The target was a cyclase from Chlorobiaceae.

Target sequence: MHIQHSVIIRKPLEEVEAYLIDISNNCVWQEDVTESGLLTDGVIGKGTKAFEVRNIMNFPLRTEWKITAYQPGSSFSFASTSSVAPYEGTFNLEAVDMSTKVTFSFTIFHSGFNALFDPFMQGIFSRRFRKNLETLMTILENS

Starting minibinder sequence: DIKRLIVLAEILMYIIDEDDDTFSRRIKRLARKLYHVVKRLIRIIEDGDEDEDEEEKEELLEEIEELIKELTEALKEQQ

A model of the two together, with the target as the first chain:
């Protein structure tokens, strides 16, 4: 299942990038994420490992992921390393005058019974990711 | 695995809470039934008294399998 959304944020690319790459911010702009953090030390880039916790029915569900590619000023990609359903994605950043266009691309690989829901879940996940990008925009534009 | 049950419960909550008519009333009814059974099984596993609850766990698993079959049929018919 693949989802892609864009938002235009009225902030310079460098400022938007700095907020996005600071993975500890994910719990601030991603609705279901209650905790996020780094598992590796050093400069954030290809090979950086991270975790996030989502609270579902009062159960903390922990996933682990890594940065698979990073081009400063342009994009970074990620993939799950520990998740019930494997996923991967990319953030693309493009300067548009004095603003930044952020494009979020995401693919999740459901299997078994859960894959039967993919045709119906496309719209639900699309609205959820669009809302998260709008929250990101609001946070950055009001800072 | 309790993690798989938690993910299934999340999917079922999305189906139940969908505001537009993406899913039929039958699908939503089956999703609510399955959600309650899955939630009960998660609760029993979380409480950690596995030896005293083994018969109830088996009954809940059988009910889950039946509801999954019914829900699968309903989803295929709507497509």
């Amino acid at each position: 299942m693949h989802i892609q959304h864009s938002v235009i944020i009225r902030k310079p690319l460098e400022e938007v990038e700095a907020y996005l790459i600071d993975i500890s911010n994910n719990c601030v702009w991603q609705e279901d994420v209650t905790e996020s953090g780094l598992l590796t030390d050093g400069v954030i880039g290809k090979g950086t490992k991270a975790f996030e916790v989502r609270n579902i029915m009062n159960f903390p569900l922990r996933t682990e992921w890594k940065i698979t590619a990073y081009q400063p000023g342009s994009s970074f990609s990620f993939a799950s390393t520990s998740s019930v359903a494997p996923y991967e994605g990319t953030f693309n950043l493009e300067a548009v005058d004095m603003s930044t266009k952020v494009t979020f691309s995401f693919t999740i690989f459901h299997s078994g019974f859960n894959a039967l829901f993919d045709p119906f879940m496309q719209g639900i996940f699309s609205r959820r990711f669009r809302k998260n990008l709008e929250t990101l925009m609001t946070i950055l534009e009001n800072s | 695995d309790i993690k798989r049950l938690i993910v299934l419960a999340e999917i079922l909550m999305y189906i139940i809470d969908e505001d537009d008519d993406t899913f039929s009333r039958r699908i939503k009814r089956l999703a609510r039934k399955l959600y309650h059974v899955v939630k009960r099984l998660i609760r029993i596993i979380e409480d950690g008294d596995e030896d005293e609850d083994e018969e109830e766990k088996e009954e809940l698993l059988e009910e889950i399998e039946e509801l999954i079959k019914e829900l699968t049929e309903a989803l295929k018919e709507q497509q």

All structures and binding changes described here came from computer modelling of the interface, and none was measured.

The first candidate carried p.Leu71Ile, in helix 3 of the binder, and predicted binding was essentially unchanged. Neither it nor the starting design could be placed reliably on the target, so there were no contacts to compare. The starting design remained the reference, the best design so far and the basis for the next candidate.

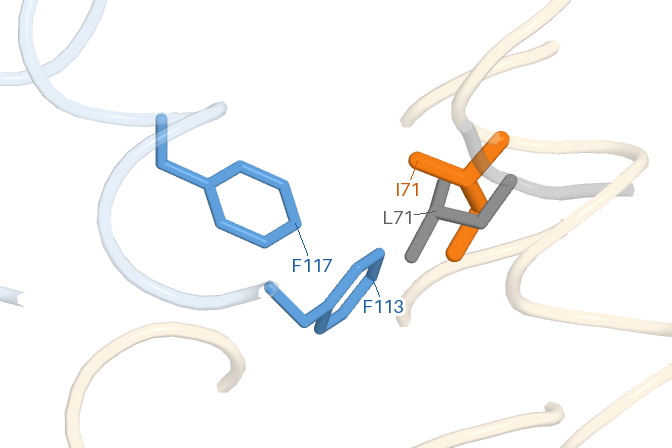
Binder mutation p.Leu71Ile, with the old side chain in gray, the new one in orange, and target residues Phe113 and Phe117 in blue. Dashes in these pictures mark polar contacts in a single prediction; the discussion ignores those that don't recur across predictions.

In helix 1, p.Val7Leu was predicted to strengthen binding greatly. The binder now took up a well-defined position, with Leu7 against the target's Val84, Ala85, His110 and Asn114. Leucine reaches one carbon farther than valine and is more at ease in a helix, so it may have both filled this site and steadied helix 1. This candidate became the reference.

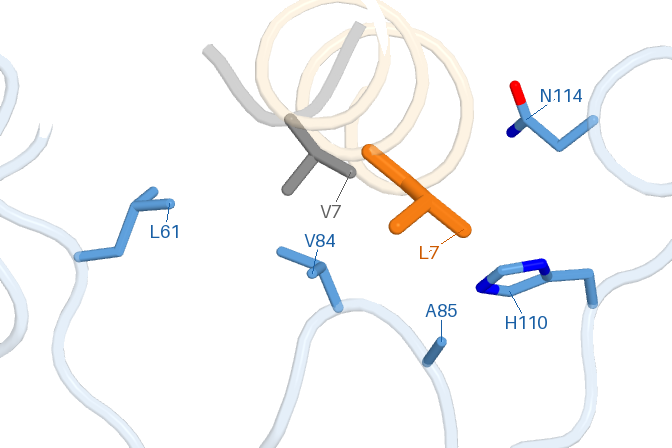
The p.Val7Leu site among target residues Leu61, Val84, Ala85, His110 and Asn114.

With p.Met13Leu, farther along helix 1, the binder was predicted to bind far more weakly. Met13 had rested on the target's Ile56, Met57 and Phe59, whereas the leucine variant had no dependable placement. Since both residues are hydrophobic, shape was the likely cause: a flexible, unbranched chain can follow a surface that a forked one cannot. Met13 was retained.

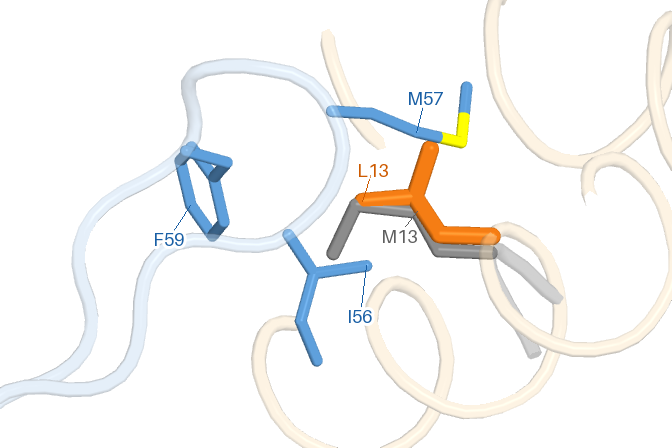
Mutation p.Met13Leu overlaid on the reference pose, beside target residues Ile56, Met57 and Phe59.

The helix 1 mutation p.Glu10Leu made no appreciable difference to predicted binding. Glutamate and leucine both lay against the target's Leu61. Offering this nonpolar neighbor a hydrocarbon in place of a charged group was evidently not sufficient, and the reference stood.

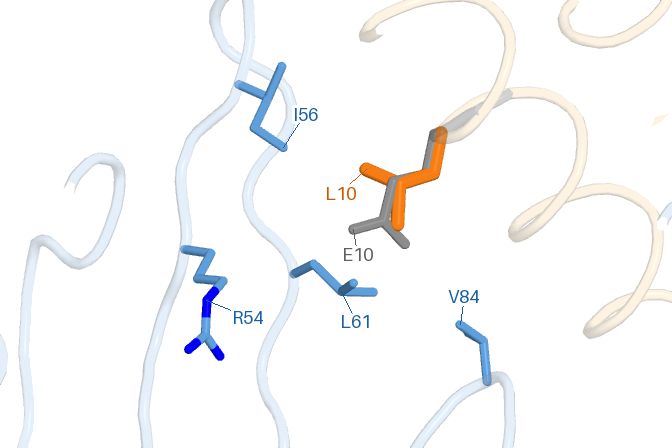
The p.Glu10Leu site with target residues Arg54, Ile56, Leu61 and Val84.

Combining p.Leu8Ile + p.Leu75Phe was predicted to weaken binding severely. In the reference, Leu8 of helix 1 met the target's Phe113 and Phe117, while Leu75 of helix 3 met Phe117 and Phe120. The candidate lacked a clear binding mode and was dropped. Altered branching or added bulk could have spoiled the fit to these rings, but the two effects could not be separated.

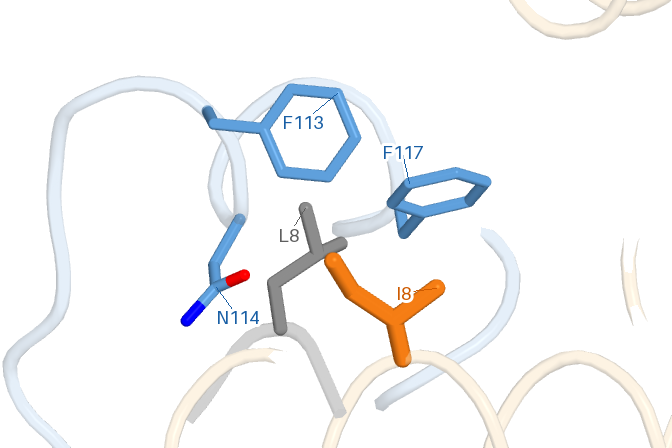
Mutation p.Leu8Ile near target residues Phe113, Asn114 and Phe117.

A candidate bearing p.Ile6Val + p.Ile16Met, both in helix 1, was predicted to bind much more weakly. Ile6 had touched the target's Val84, and Ile16 its Met57, but the mutated binder could not be positioned with confidence. Shortening the first side chain or reshaping the second may have loosened a hold on these target loops. Neither mutation was kept.

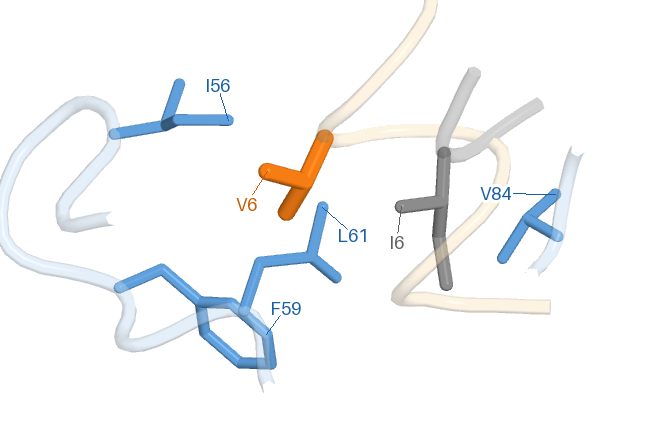
Mutation p.Ile6Val with target residues Ile56, Phe59, Leu61 and Val84.

For p.Leu5Ser, also in helix 1, the prediction was much weaker binding. Leu5 had only grazed the target's Phe113, so direct contact hardly explained why the complex became ill-defined. Small, polar serine favors helices less than leucine does and may have undermined the binder's own fold. Leucine stayed.

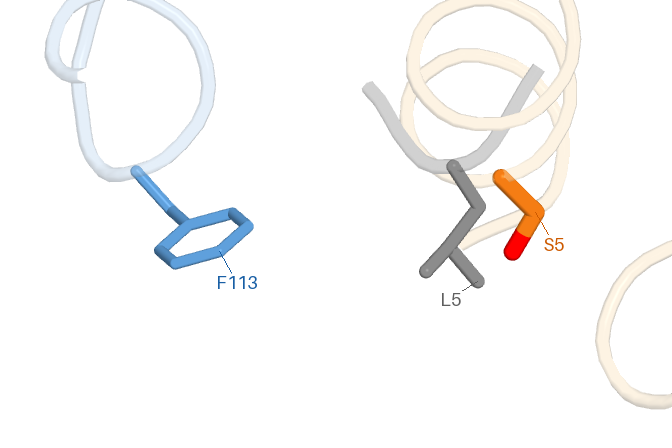
The p.Leu5Ser site beside target residue Phe113.

In a binder loop, p.Phe23Tyr was predicted to weaken binding sharply. Phe23 had leaned on the target's Ile124, and with tyrosine no reliable arrangement emerged. The only addition was a hydroxyl group, which is costly to bury without a hydrogen-bond partner and perhaps suited this nonpolar contact poorly. The reference was unchanged.

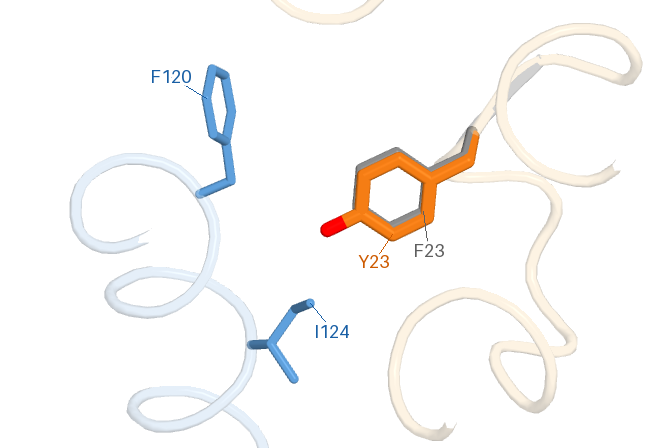
Mutation p.Phe23Tyr overlaid on the reference pose, with target residues Phe120 and Ile124.

The helix 1 pair p.Lys3Tyr + p.Tyr14Trp brought a large predicted weakening of binding. Lys3 had merely brushed the target's Ser83 and Val84, but Tyr14 had nestled among its Ile56, Met121, Ile124, Phe125 and Arg128. The candidate had no settled position and was discarded. Crowding by the larger tryptophan ring was a plausible cause, although a contribution from Tyr3 could not be excluded.

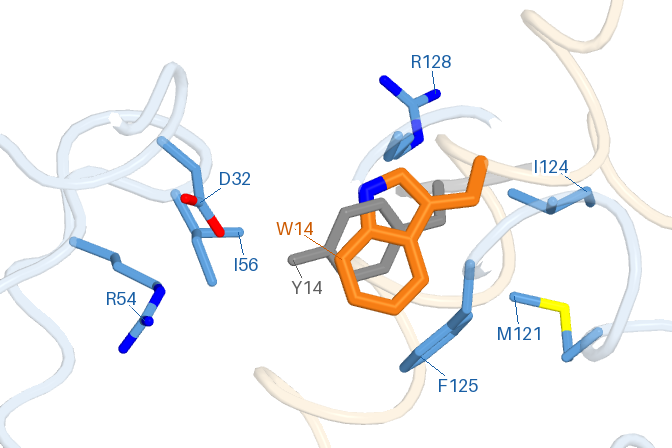
Mutation p.Tyr14Trp among target residues including Ile56, Met121, Ile124, Phe125 and Arg128.

At binder position 10, p.Glu10Val was predicted to strengthen binding. Valine touched the target's Leu61, just as glutamate and leucine had, so the contact partner alone did not explain the gain. Because leucine had made no difference, the compact shape of valine, branched close to the backbone, probably mattered more than hydrophobicity as such. The new reference carried Leu7 and Val10.

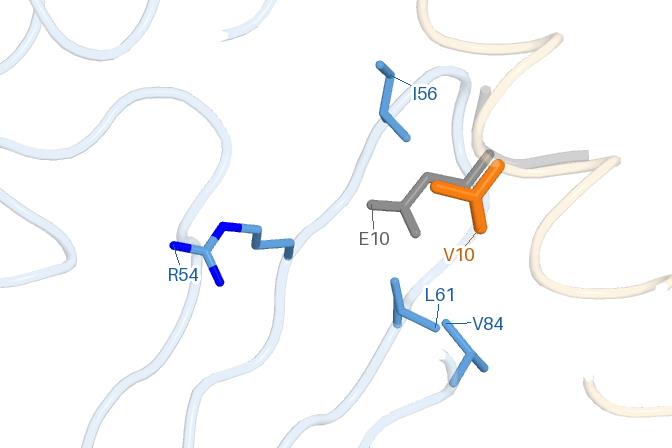
The p.Glu10Val site with target residues Arg54, Ile56, Leu61 and Val84.

With p.Asp17Pro + p.Phe23Tyr, the binder was predicted to bind far more weakly. Asp17, in helix 1, had formed a salt bridge with the target's Arg128, and Phe23 had contacted its Ile124. The candidate yielded no trustworthy complex and was set aside. Proline removes the charge and tends to disrupt helices, but p.Phe23Tyr had already been very damaging alone, so the cost of proline remained unknown.

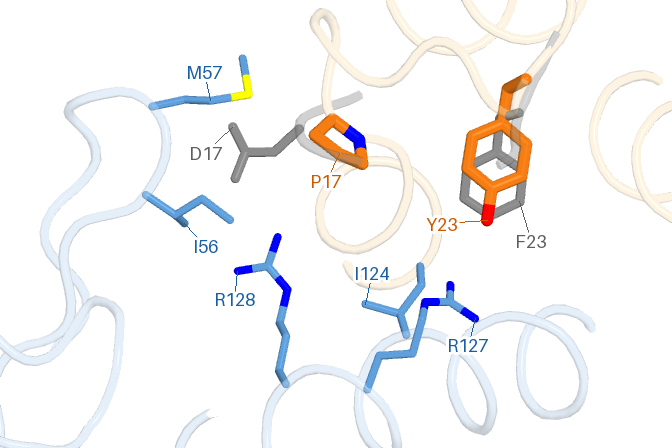
Mutations p.Asp17Pro + p.Phe23Tyr overlaid on the reference pose, with target residues Ile56, Met57, Ile124, Arg127 and Arg128.

Introducing p.Leu8Arg into helix 1 was predicted to weaken binding drastically. Leucine had sat against the target's Phe113 and Phe117, while arginine left the binder's placement uncertain. Arginine can stack on aromatic rings, but here its length and the cost of stripping water from its charge probably outweighed any such benefit. Leu8 was kept.

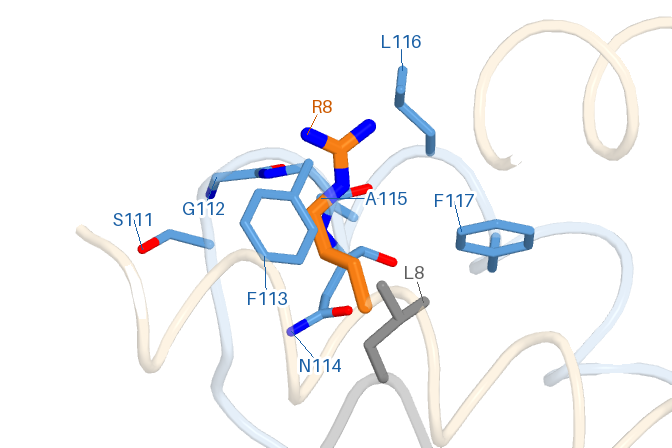
Mutation p.Leu8Arg overlaid on the reference pose, along target residues Ser111 to Phe117.

The candidate with p.Arg4Gln + p.Thr72Leu was predicted to bind much more tightly. In helix 1, Gln4 preserved arginine's contact with the target's Phe113 and its backbone hydrogen bond to Asn114, and added a further hydrogen bond to Asn114. In helix 3, Leu72 touched the target's Phe117, as threonine had, and also reached Leu116, although binder Ile15 lost contact with Phe117. The added polar bond, the broader hydrophobic contact or both could have produced the gain. Both mutations joined the reference.

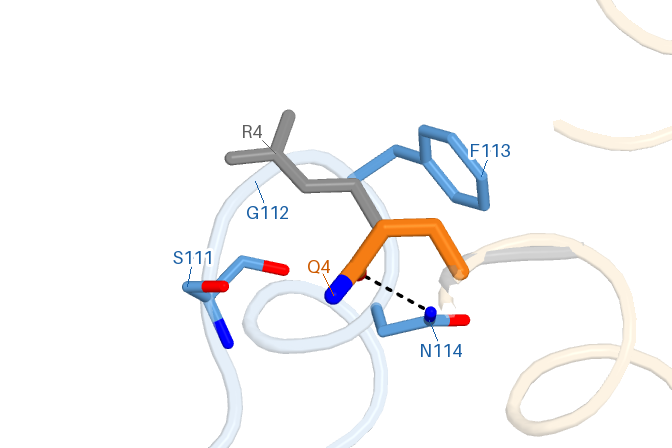
Mutation p.Arg4Gln beside target residues Ser111, Gly112, Phe113 and Asn114.

Mutation p.Leu75Met, in helix 3, left predicted binding about where it was. Methionine met the same target rings as leucine, Phe117 and Phe120, and binder Ile15 regained its contact with Phe117. The site appeared to accept a flexible hydrophobic residue of similar size without preferring it, and the mutation was not adopted.

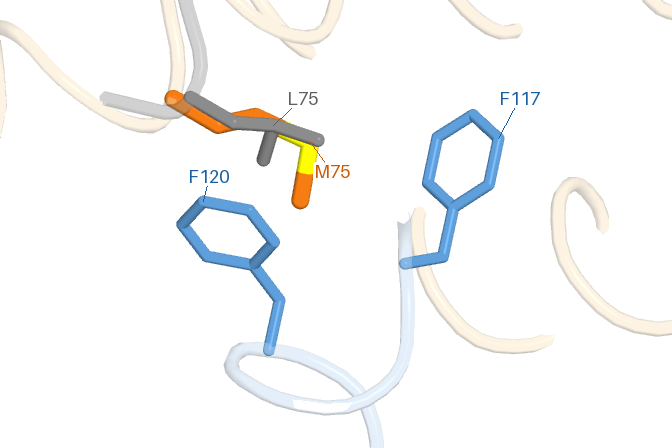
The p.Leu75Met site with target residues Phe117 and Phe120.

One residue along, p.Lys76Gln was predicted neither to strengthen nor to weaken binding noticeably. Both side chains only skimmed the target's Phe120, which suggested that the positive charge contributed little at this edge of the interface. The reference kept lysine.

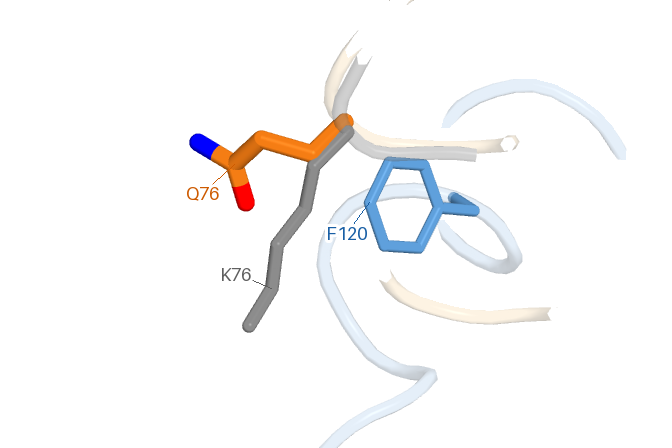
Mutation p.Lys76Gln near target residue Phe120.

A candidate carrying p.Asp1Met + p.Ile11Phe was predicted to bind about as tightly as the reference. The binder's first residue made no lasting target contact in either form. In helix 1, Phe11 kept isoleucine's contacts with the target's Asn114, Phe117 and Met121 and extended to His110 and Phe125. Touching more of the target thus brought no net benefit in this pairing, which was not carried forward.

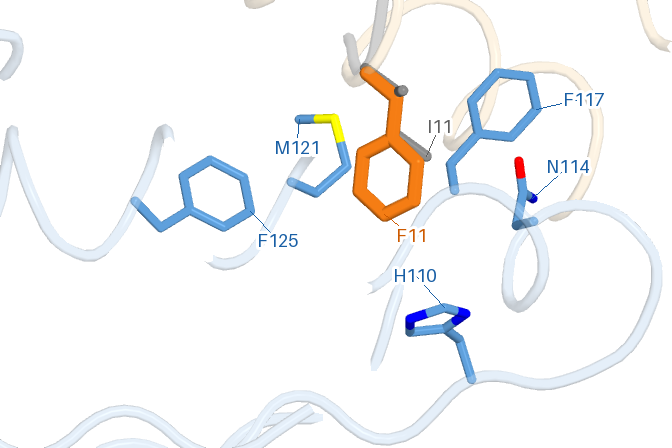
Mutation p.Ile11Phe among target residues His110, Asn114, Phe117, Met121 and Phe125.

Together, p.Thr22Val + p.Leu75Val were predicted to weaken binding greatly. In the binder loop, Val22 pressed on the target's Arg127, which threonine had scarcely reached, while in helix 3 Val75 kept the target's Phe120 but lost Phe117. Binder residues Ile15, Phe23 and Leu72 gained contact with Phe120, Gln79 lost it, and Ile6 parted from the target's Val84. These scattered changes suggested a shift of the whole binder, possibly because valine was too short to span both rings. Neither mutation was tested alone, and neither was kept.

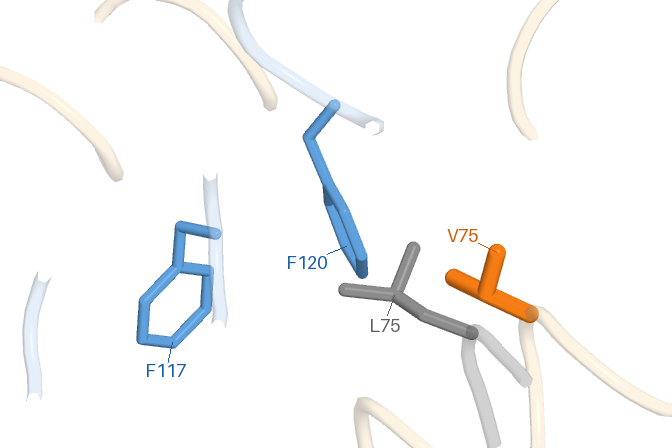
Mutation p.Leu75Val with target residues Phe117 and Phe120.

Near the start of helix 1, p.Lys3Val had little effect on predicted binding. Lysine's glancing approach to the target's Ser83 and Val84 gave way to firmer contact between valine and Val84. That small hydrophobic patch was perhaps too peripheral to matter, and the reference stood.

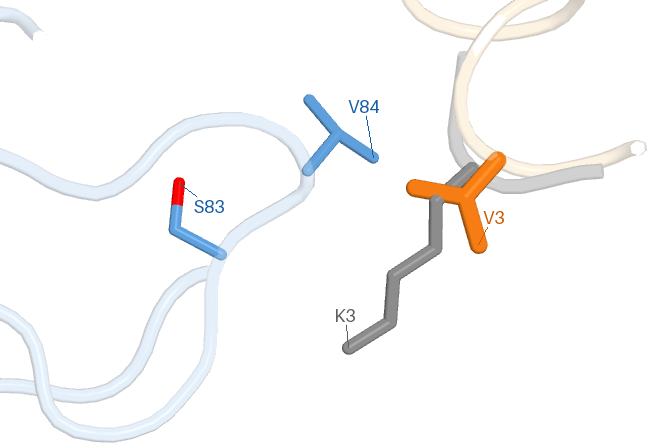
The p.Lys3Val site beside target residues Ser83 and Val84.

For p.Gln4Asp + p.Ile16Met, both in helix 1, predicted binding was roughly unchanged. Asp4 retained the contact with target Phe113 and the backbone hydrogen bond to Asn114, but lost the additional bond. Met16 lay on the target's Met57 as isoleucine had, and binder Asp17 came close to the like-charged target Asp32. This tolerance hinted that glutamine's extra bond was dispensable, and that p.Ile6Val had driven the earlier loss involving Met16, although paired mutations and different references left both inferences open. The candidate was not adopted.

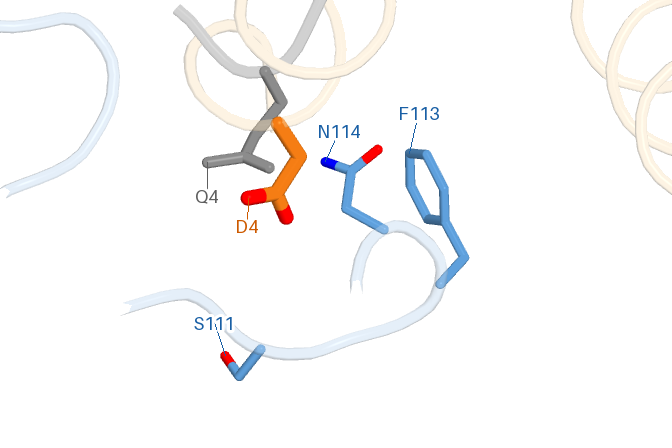
Mutation p.Gln4Asp near target residues Ser111, Phe113 and Asn114.

The best design overall carried p.Arg4Gln + p.Val7Leu + p.Glu10Val + p.Thr72Leu. It had a confidently modelled interface and was predicted to bind far more tightly than the starting design.

Final sequence: DIKQLILLAVILMYIIDEDDDTFSRRIKRLARKLYHVVKRLIRIIEDGDEDEDEEEKEELLEEIEELIKELLEALKEQQ

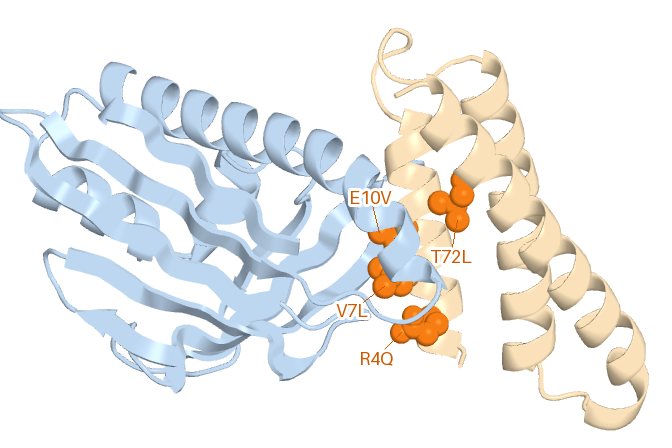
The final complex, with the target in pale blue, the binder in pale orange, and side chains that differ from the start as orange spheres.

Against this target, the predictions favored closely fitted hydrophobic side chains, chiefly along binder helix 1. They preferred leucine at position 7, against the target's Val84, Ala85, His110 and Asn114; compact valine at 10, against Leu61; and flexible methionine at 13, against Ile56, Met57 and Phe59. The target's aromatic patch of Phe113, Phe117 and Phe120 was covered by binder Leu8, Ile11, Ile68, Leu71, Leu72 and Leu75, with methionine an acceptable alternative at 75. Leu72 and the hydrogen-bonding Gln4 were favored as a pair. The best design also retained binder Ile6, the aromatic Tyr14 and Phe23, and salt bridges from Asp17 to target Arg128 and from Glu18 to target Arg127 and Arg128, although the value of those charges was never isolated.

The predictions argued against serine at binder position 5, arginine at 8, leucine at 13 and tyrosine at 23. On the less certain evidence of paired mutations, they also cautioned against valine at 6, isoleucine at 8, tryptophan at 14, and phenylalanine or valine at 75. Added hydrophobicity or extra contacts did not reliably strengthen predicted binding, which appeared to depend more on the size and shape of each side chain.